# Fitting a helical minibinder to a phosphohexomutase domain

A protein surface that mixes aromatic rings with charged side chains poses a double problem. A binder must cover the nonpolar atoms closely, yet it must also find partners for the polar groups that it cuts off from water. The target here, a bacterial alpha-D-phosphohexomutase C-terminal domain-containing protein, presents such a surface on its strands and neighboring loops.

Target sequence: MTAKLGNPIYQRIDAPATPEQKDRLKKLSPDDVTATTLAGDAITAKLTKAPGNQAAIGGLKVTTAEGWFAARPSGTENVYKIYAESFKDEAHLQAIFTEAEAIVTSALG

Starting minibinder, 71 residues: QRSPEEEDDIVLSFWVALDDIAEEAKKEGKSKEEIADLLRKYAAETIANNNYSEREIYRLLMVLGVVLKML

In silico complex, binder last:
């Protein structure tokens, strides 16, 4: 099982965000995301609420078969945080971050 | 028993909680060692109070390691 998907790797980064951008990020809908791929993989879900209990994510999560990212505003700093997982390798994880920043920037308009 | 999407959400929710604990503790002036202890305690309690699979626990511990390394 895990050999086919590889072992997951994880990283979190901060990206600059004004208070206004943080507020908009918190209020995004899945429809604000127009991308169809992430790091070369088809997007399988665009979420603002947890699938199990419908709790608000407080931001945006985008998933593929090979990884995901979630972008959420920082409560205390003028940044937003991007959390990511990749089942491939470090290069794929870094591609997720690059494209996540672009997706979020585009969605924030 | 849990869907892949629910398992991913468990991992994200746990990661976010760790970050929030660390961020708040840093604002309170706690040392890196004190923050690490709070994170380990939270992780241990969360795993103990939930019926997670071995795979889920592995992913949670990997995330804990990332947050601890970043302190």
């Amino acid at each position: 099982m895990t050999a086919k998907l590889g072992n997951p790797i994880y990283q979190r980064i901060d990206a600059p965000a004004t208070p206004e951008q943080k507020d908009r990020l918190k209020k995004l809908s899945p429809d604000d995301v127009t991308a169809t791929t992430l790091a070369g993989d088809a997007i399988t879900a665009k979420l603002t609420k947890a699938p199990g209990n419908q709790a608000a994510i407080g931001g945006l999560k985008v998933t593929t078969a090979e990884g995901w990212f979630a972008a959420r505003p920082s409560g205390t700093e003028n940044v937003y945080k991007i959390y990511a997982e990749s089942f491939k390798d470090e290069a794929h994880l870094q591609a997720i971050f690059t494209e996540a920043e672009a997706i979020v920037t585009s969605a924030l308009g | 028993q849990r869907s892949p999407e629910e398992e991913d959400d468990i991992v994200l929710s746990f990661w976010v909680a760790l970050d929030d604990i660390a961020e708040e503790a840093k604002k309170e002036g706690k040392s890196k060692e004190e923050i690490a202890d709070l994170l380990r305690k939270y992780a241990a309690e969360t795993i103990a109070n939930n019926n997670y699979s071995e795979r889920e626990i592995y992913r949670l511990l990997m995330v804990l390691g990332v947050v601890l390394k970043m302190l």

All structures and binding changes described here are computational predictions, not experimental observations. Each step alters the running best, which is initially the starting design, and changes are carried forward only when they improve on it.

## The start of helix 1 and its surroundings

Step 1 introduces p.Asp9Asn, which is predicted to give a binder equivalent to the running best. Both side chains rest against target Ala50 and Pro51. Asparagine keeps the shape of aspartate without its charge, so the charge appears to matter little here.

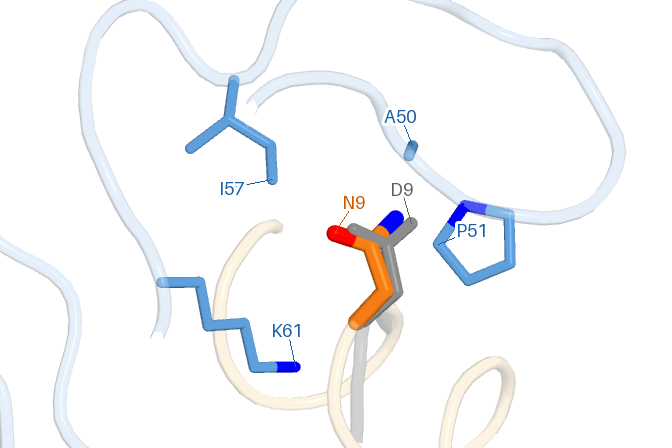
The p.Asp9Asn change beside target Ala50, Pro51, Ile57 and Lys61, with the old side chain gray, the new one orange and target residues blue. The close-ups each come from a single predicted structure, whose polar contacts are dashed; the discussion ignores those that don't recur across predictions.

With p.Glu5Tyr and p.Val66Ile in step 2, the binder is expected to rank far below the running best. Binder Glu5 only grazes target Lys61, whereas tyrosine lies against target Thr63. On helix 3, position 66 meets target Tyr10 with either side chain. Elsewhere, binder Trp15 loses target Ala84, and binder Asp19 shifts its packing from target Tyr83 to Arg12. This step cannot apportion the loss between the changes.

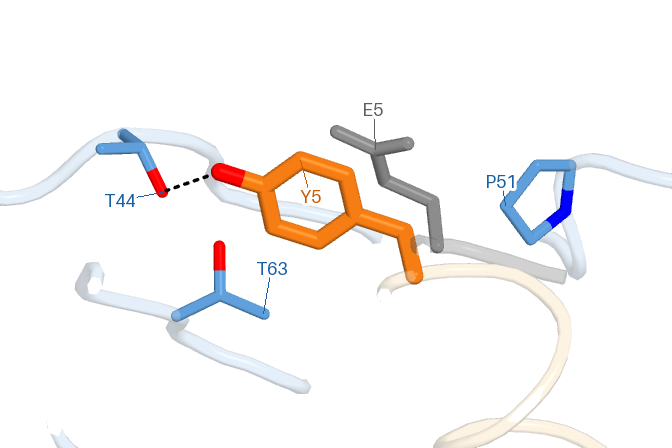
The p.Glu5Tyr change with target Thr44, Pro51 and Thr63.

Computationally, the binder carrying p.Glu5Ile in step 3 binds comparably to the running best. Isoleucine trades the glancing contact with target Lys61 for nonpolar contact with target Ala45 and Pro51. An added contact, even a chemically well-matched one, need not bring a benefit.

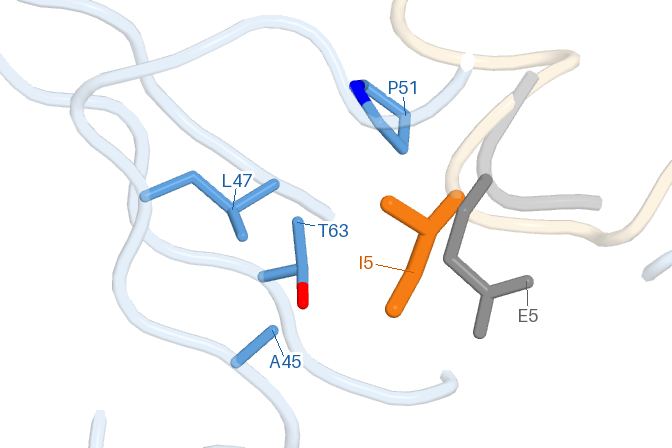
The p.Glu5Ile change with target Ala45, Leu47, Pro51 and Thr63.

In step 4, p.Asp8Arg and p.Leu12Phe make a poorer predicted binder than the running best. Binder Asp8 touches target Trp68 and lies near the like-charged Glu85, while arginine contacts target Phe87 instead. Phenylalanine keeps leucine's contacts with target Trp68 and Ala70 but exchanges Tyr83 for Ile57 and Lys61. Binder Trp15 and Val16 lose target Ala84 and Tyr83, respectively. New salt bridges, from binder Asp19 to target Arg72 and Lys81 and from binder Asp20 to Arg72, apparently fail to compensate for the altered packing.

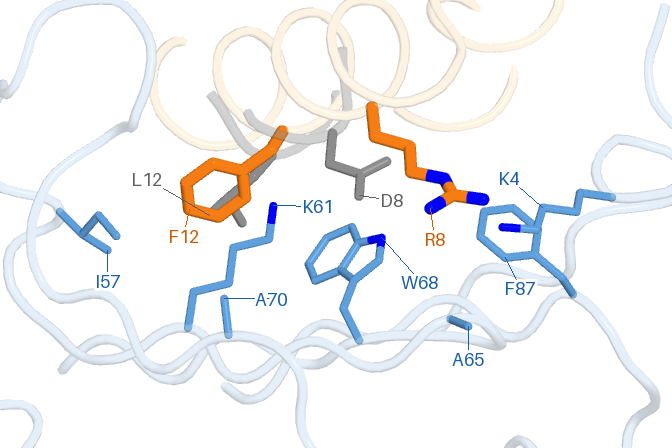
The p.Leu12Phe and p.Asp8Arg changes with target Ile57, Lys61, Trp68, Ala70 and Phe87.

With p.Asp9Trp and p.Val66Ile in step 5, the binder is predicted to rank below the running best. Tryptophan retains target Ala50 and Pro51 and also reaches Ile57 and Lys61. Binder Ile66 stays against target Tyr10, and binder Trp15 again loses target Ala84. The presence of Ile66 in step 2 as well makes it a suspect, although neither pair isolates it.

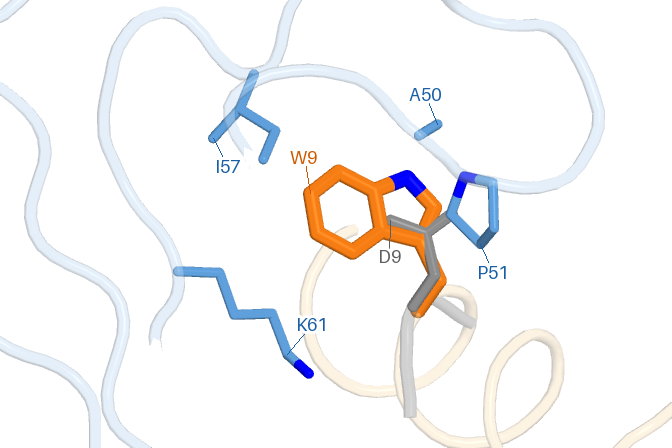
The p.Asp9Trp change with target Ala50, Pro51, Ile57 and Lys61.

## The edges of the interface

Step 6 combines p.Glu23Leu and p.Tyr58Leu, and computed binding compares unfavorably with the running best. Binder Glu23, farther along helix 1, forms a hydrogen bond with target Thr76 and a salt bridge with Lys81. Leucine can supply neither and merely brushes Thr76. On helix 3, position 58 gives up target Pro8, which binder Met62 now touches. The lost polar bonds are a plausible cause, but either change could contribute.

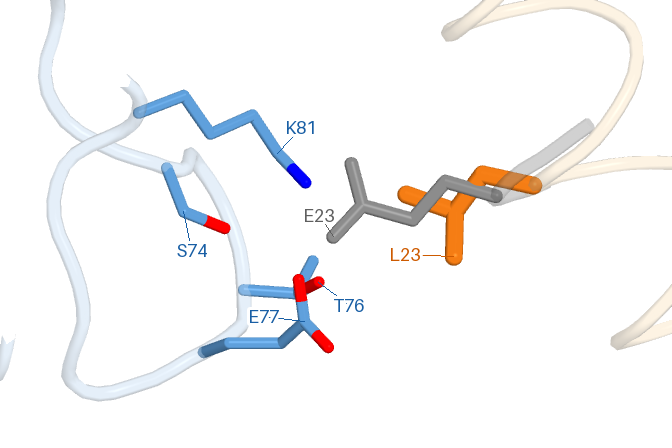
The p.Glu23Leu change with target Ser74, Thr76, Glu77 and Lys81.

Relative to the running best, p.Met70Glu in step 7 yields an equivalent predicted binder. This helix 3 methionine scarcely reaches target Arg12, and glutamate makes no lasting contact at all. Placing an acid in the neighborhood of an arginine does not ensure a salt bridge.

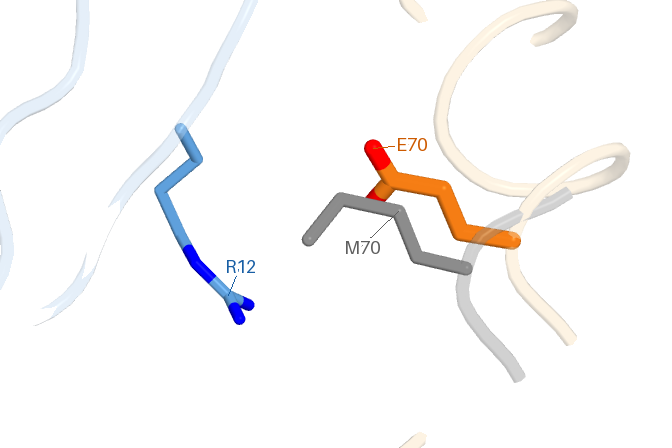
The p.Met70Glu change with target Arg12.

With p.Asp9Gly in step 8, the binder is expected to rank alongside the running best. Removing the side chain gives up target Ala50 and Pro51 and leaves only a faint contact with target Lys61. The original packing therefore seems dispensable.

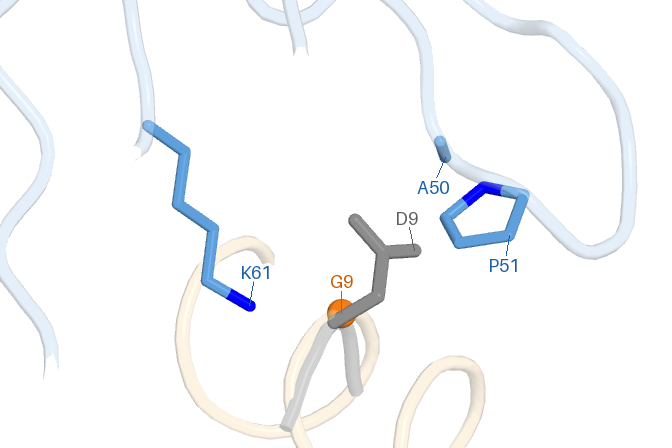
The p.Asp9Gly change with target Ala50, Pro51 and Lys61.

## The face of the target's strands

Computationally, the binder carrying p.Val66Ile alone in step 9 binds less favorably than the running best. Both residues lie against target Tyr10, so the contacts do not explain the loss, although the extra methyl group may fit poorly. This change could account for step 5, while the larger loss in step 2 suggests an additional cost from binder Tyr5 in that combination.

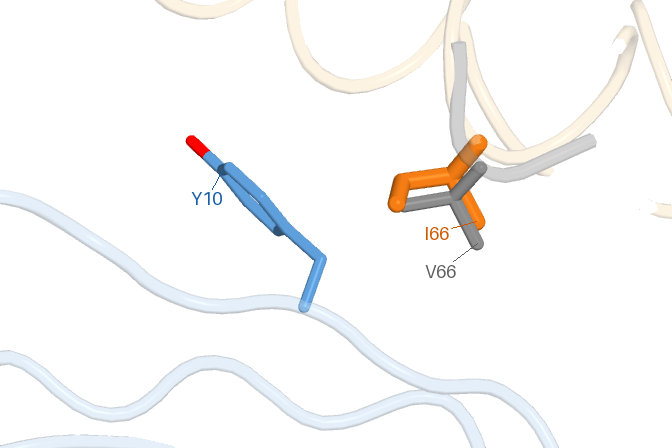
The p.Val66Ile change with target Tyr10.

In step 10, p.Val16Asn makes a poorer predicted binder than the running best. Valine, midway along helix 1, sits against target Arg72 and Tyr83. Asparagine keeps Arg72 and adds a hydrogen bond to it, but loses Tyr83. A bond that must compete with water probably does not repay the loss of nonpolar contact with the ring.

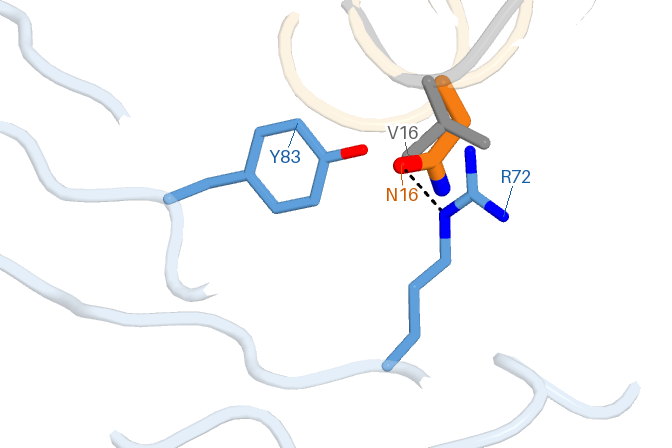
The p.Val16Asn change with target Arg72 and Tyr83.

With p.Asp8Gln in step 11, the binder is predicted to rank above the running best, and the change is carried forward. Glutamine preserves contact with target Trp68, reaches target Lys61 and removes a negative charge near target Glu85. Relief of repulsion with packing intact is the likely explanation. Arginine also removes that negative charge in step 4, but it abandons Trp68 and comes with a second change.

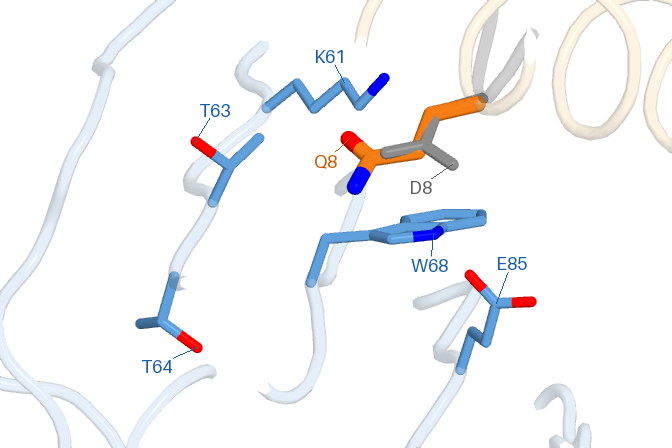
The p.Asp8Gln change with target Lys61, Thr63, Trp68 and Glu85.

Step 12 introduces p.Asp19Tyr, and computed binding compares very unfavorably with the new running best. On helix 1, aspartate forms a salt bridge with target Arg12 and both touches and hydrogen-bonds to target Tyr83. Tyrosine instead leans on target Arg12 and Lys81, with a hydrogen bond to the latter. Binder Glu23 also loses its bridge to Lys81, and binder Arg59 its hydrogen bond to target Tyr10. A bulky neutral ring seems to disrupt a polar network suited to a small carboxylate.

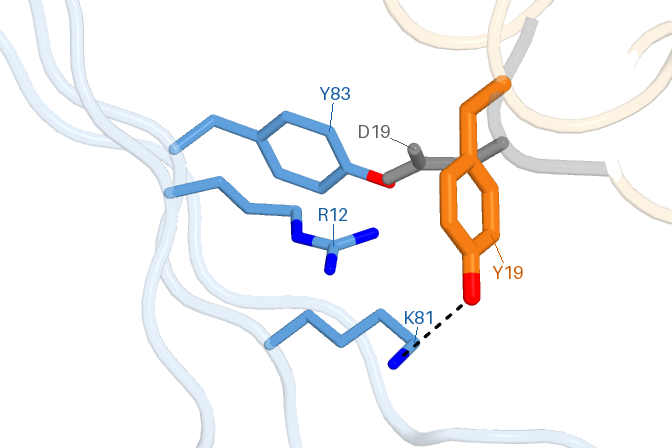
The p.Asp19Tyr change with target Arg12, Lys81 and Tyr83.

## Helix 3 and the target's amino-terminal segment

Relative to the running best, p.Tyr58Glu in step 13 gives an equivalent predicted binder. Glutamate loses tyrosine's contact with target Pro8 and finds no stable replacement, while binder Asp9 parts from target Ala50 and Pro51. This tolerance points toward p.Glu23Leu as the costly change in step 6, without proving it.

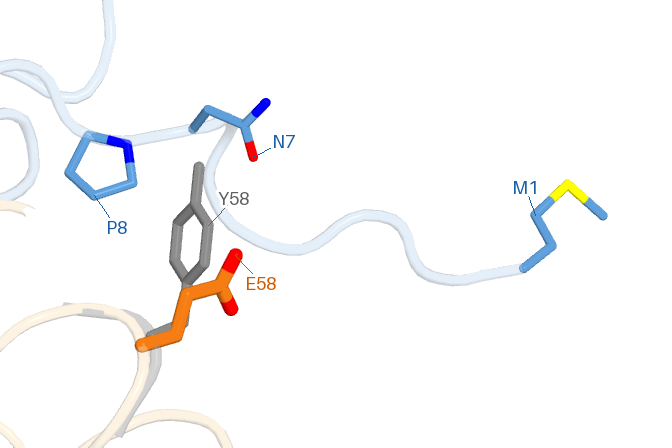
The p.Tyr58Glu change with target Met1, Asn7 and Pro8.

With p.Arg59Glu in step 14, the binder is expected to rank far below the running best. Arginine hydrogen-bonds to target Tyr10 and pairs with target Glu85. Glutamate keeps a bond to Tyr10 and gains a salt bridge with target Lys4, but it confronts Glu85 with a like charge. Binder Trp15 and Tyr58 also lose target Ala84 and Pro8, respectively, while binder Asp19 gains packing against target Arg12. Turning attraction into repulsion probably outweighs the new bridge.

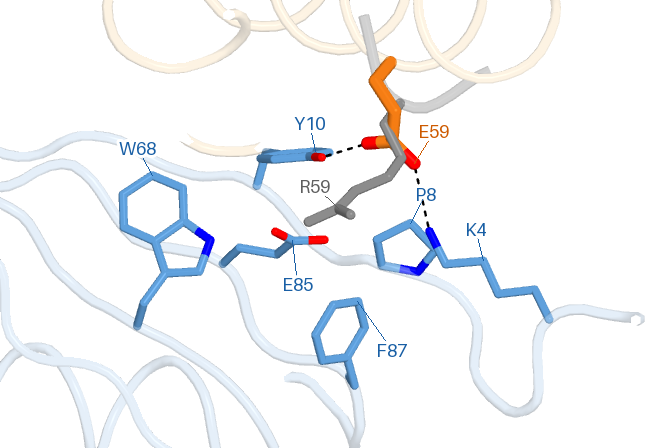
The p.Arg59Glu change with target Lys4, Pro8, Tyr10 and Glu85.

Computationally, the binder carrying p.Met62Leu in step 15 binds more favorably than the running best, so Leu62 is kept along with Gln8. Methionine contacts target Tyr10, whereas leucine spans both Tyr10 and Pro8, the latter released by binder Tyr58. The branched, less flexible side chain may fit these rings at a smaller cost in conformational freedom.

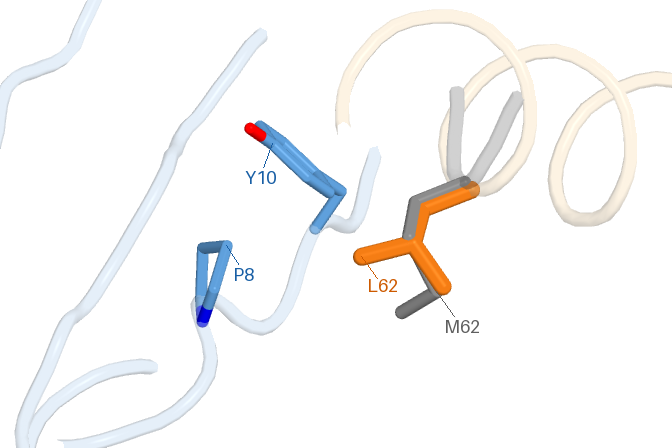
The p.Met62Leu change with target Pro8 and Tyr10.

In step 16, p.Asp9Asn and p.Arg55Tyr make a better predicted binder than the running best, and both are retained. In this background binder Asp9 has a salt bridge with target Lys61, which asparagine replaces with a hydrogen bond. Binder Arg55 only skims target Phe87, but tyrosine rests against target Leu5 and hydrogen-bonds to the backbone of Gly6. Binder Tyr58 also gains a hydrogen bond to target Asn7. Step 1 suggests that the new tyrosine supplies the benefit, but Asn9 has different contacts there, so the credit stays with the pair.

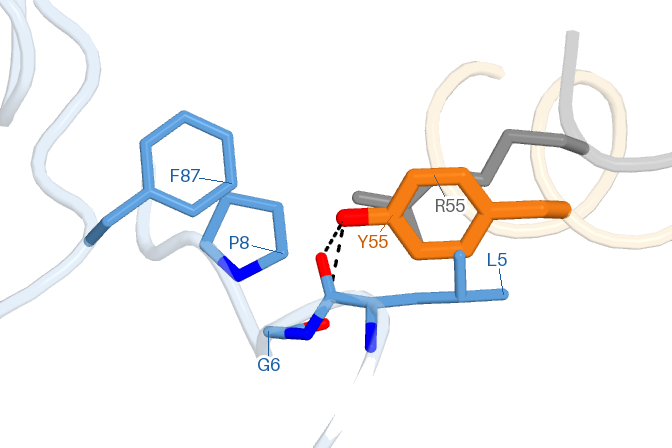
The p.Arg55Tyr change with target Leu5, Gly6, Pro8 and Phe87.

## In and around the aromatic center

With p.Trp15Phe in step 17, the binder is predicted to rank alongside the running best, so tryptophan stays. Its large ring projects from helix 1 onto target Tyr10, Gln11, Arg12, Trp68, Tyr83 and Ala84. Phenylalanine retains only Gln11, Arg12 and Tyr83, while binder Asp19 gains a salt bridge with target Lys81. The smaller ring may cover the surface that matters, or the bridge may offset its losses.

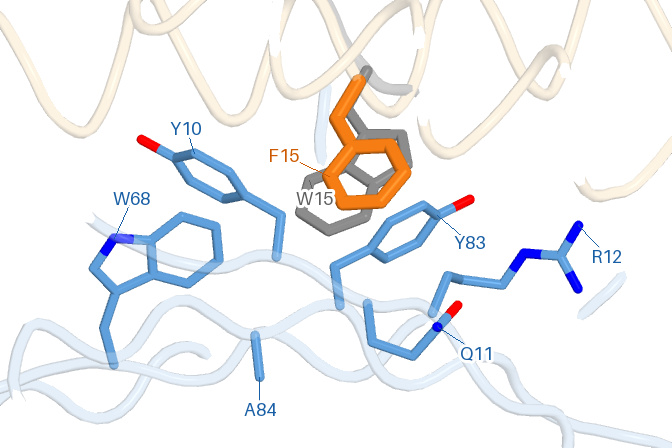
The p.Trp15Phe change with target Tyr10, Gln11, Arg12, Trp68, Tyr83 and Ala84.

Step 18 introduces p.Ser13Asn, and computed binding is comparable to that of the running best. This helix 1 serine makes only marginal contact with target Ala56, and asparagine has no consistent partner. Neither polar side chain appears to contribute much to the interface.

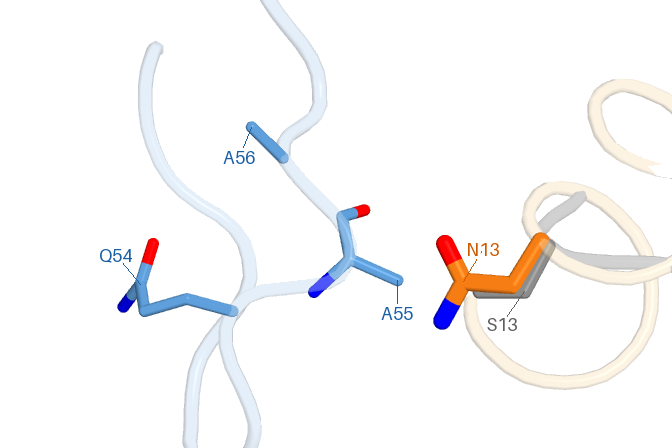
The p.Ser13Asn change with target Gln54, Ala55 and Ala56.

Relative to the running best, p.Arg59Phe and p.Val63Ala in step 19 make a far poorer predicted binder. On helix 3, phenylalanine lies against target Tyr10 but cannot reproduce arginine's hydrogen bond to it or the bridge to target Glu85. Alanine loses valine's contact with Tyr10. Binder Trp15 also parts from target Trp68 and Ala84, and binder Tyr55 from target Leu5. The outcome agrees with step 14 on the value of arginine, although the smaller residue at position 63 may share the blame.

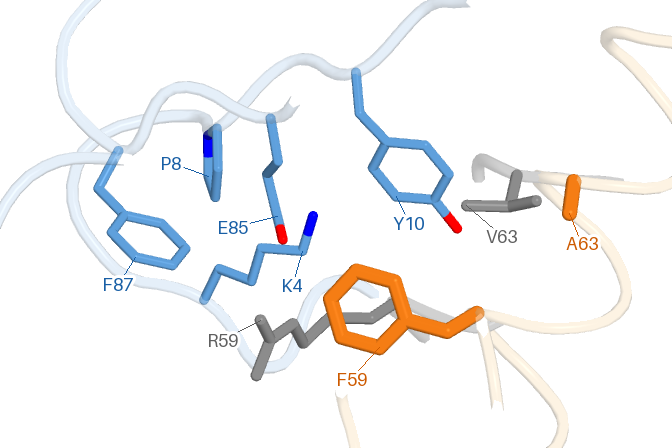
The p.Arg59Phe and p.Val63Ala changes with target Lys4, Pro8, Tyr10, Glu85 and Phe87.

## The interface as a whole

The overall best design emerges from step 16 and carries p.Asp8Gln, p.Asp9Asn, p.Arg55Tyr and p.Met62Leu. It ranks far above the starting design in predicted binding, and its interface is modelled with confidence.

Final sequence: QRSPEEEQNIVLSFWVALDDIAEEAKKEGKSKEEIADLLRKYAAETIANNNYSEYEIYRLLLVLGVVLKML

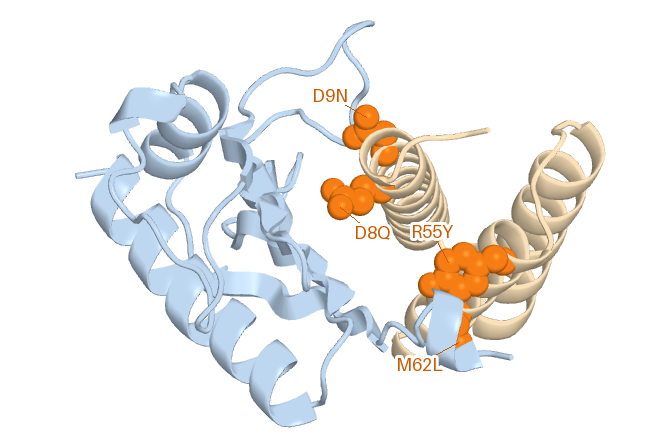
The final complex, with the target pale blue, the binder pale orange and side chains that differ from the start as orange spheres.

On binder helix 1, the predictions favor a nonpolar center bordered by matched polar groups. Leu12, Val16 and an aromatic residue at position 15, either tryptophan or phenylalanine, cover the region around target Trp68 and Tyr83. Binder position 19 favors a small acid that engages target Arg12 and Tyr83, and position 8 favors neutral glutamine near target Glu85. Binder Glu23 is probably worth keeping for its bonds to target Thr76 and Lys81.

On binder helix 3, the predictions favor positively charged Arg59 opposite target Glu85, with the aliphatic Leu62, Val63 and Val66 gathered around target Tyr10. Binder Tyr55, favored together with Asn9, extends the interface to target Leu5 and Gly6. The evidence for binder positions 12, 23, 55 and 63 comes only from paired changes, while positions 5, 9, 13, 58 and 70 tolerate the single changes tried.

The predictions argue against an acid at binder position 8 or 59, a bulky ring at 19, a polar amide at 16 and isoleucine at 66. They favor adding contacts at the rim while preserving the central packing and charge pairs.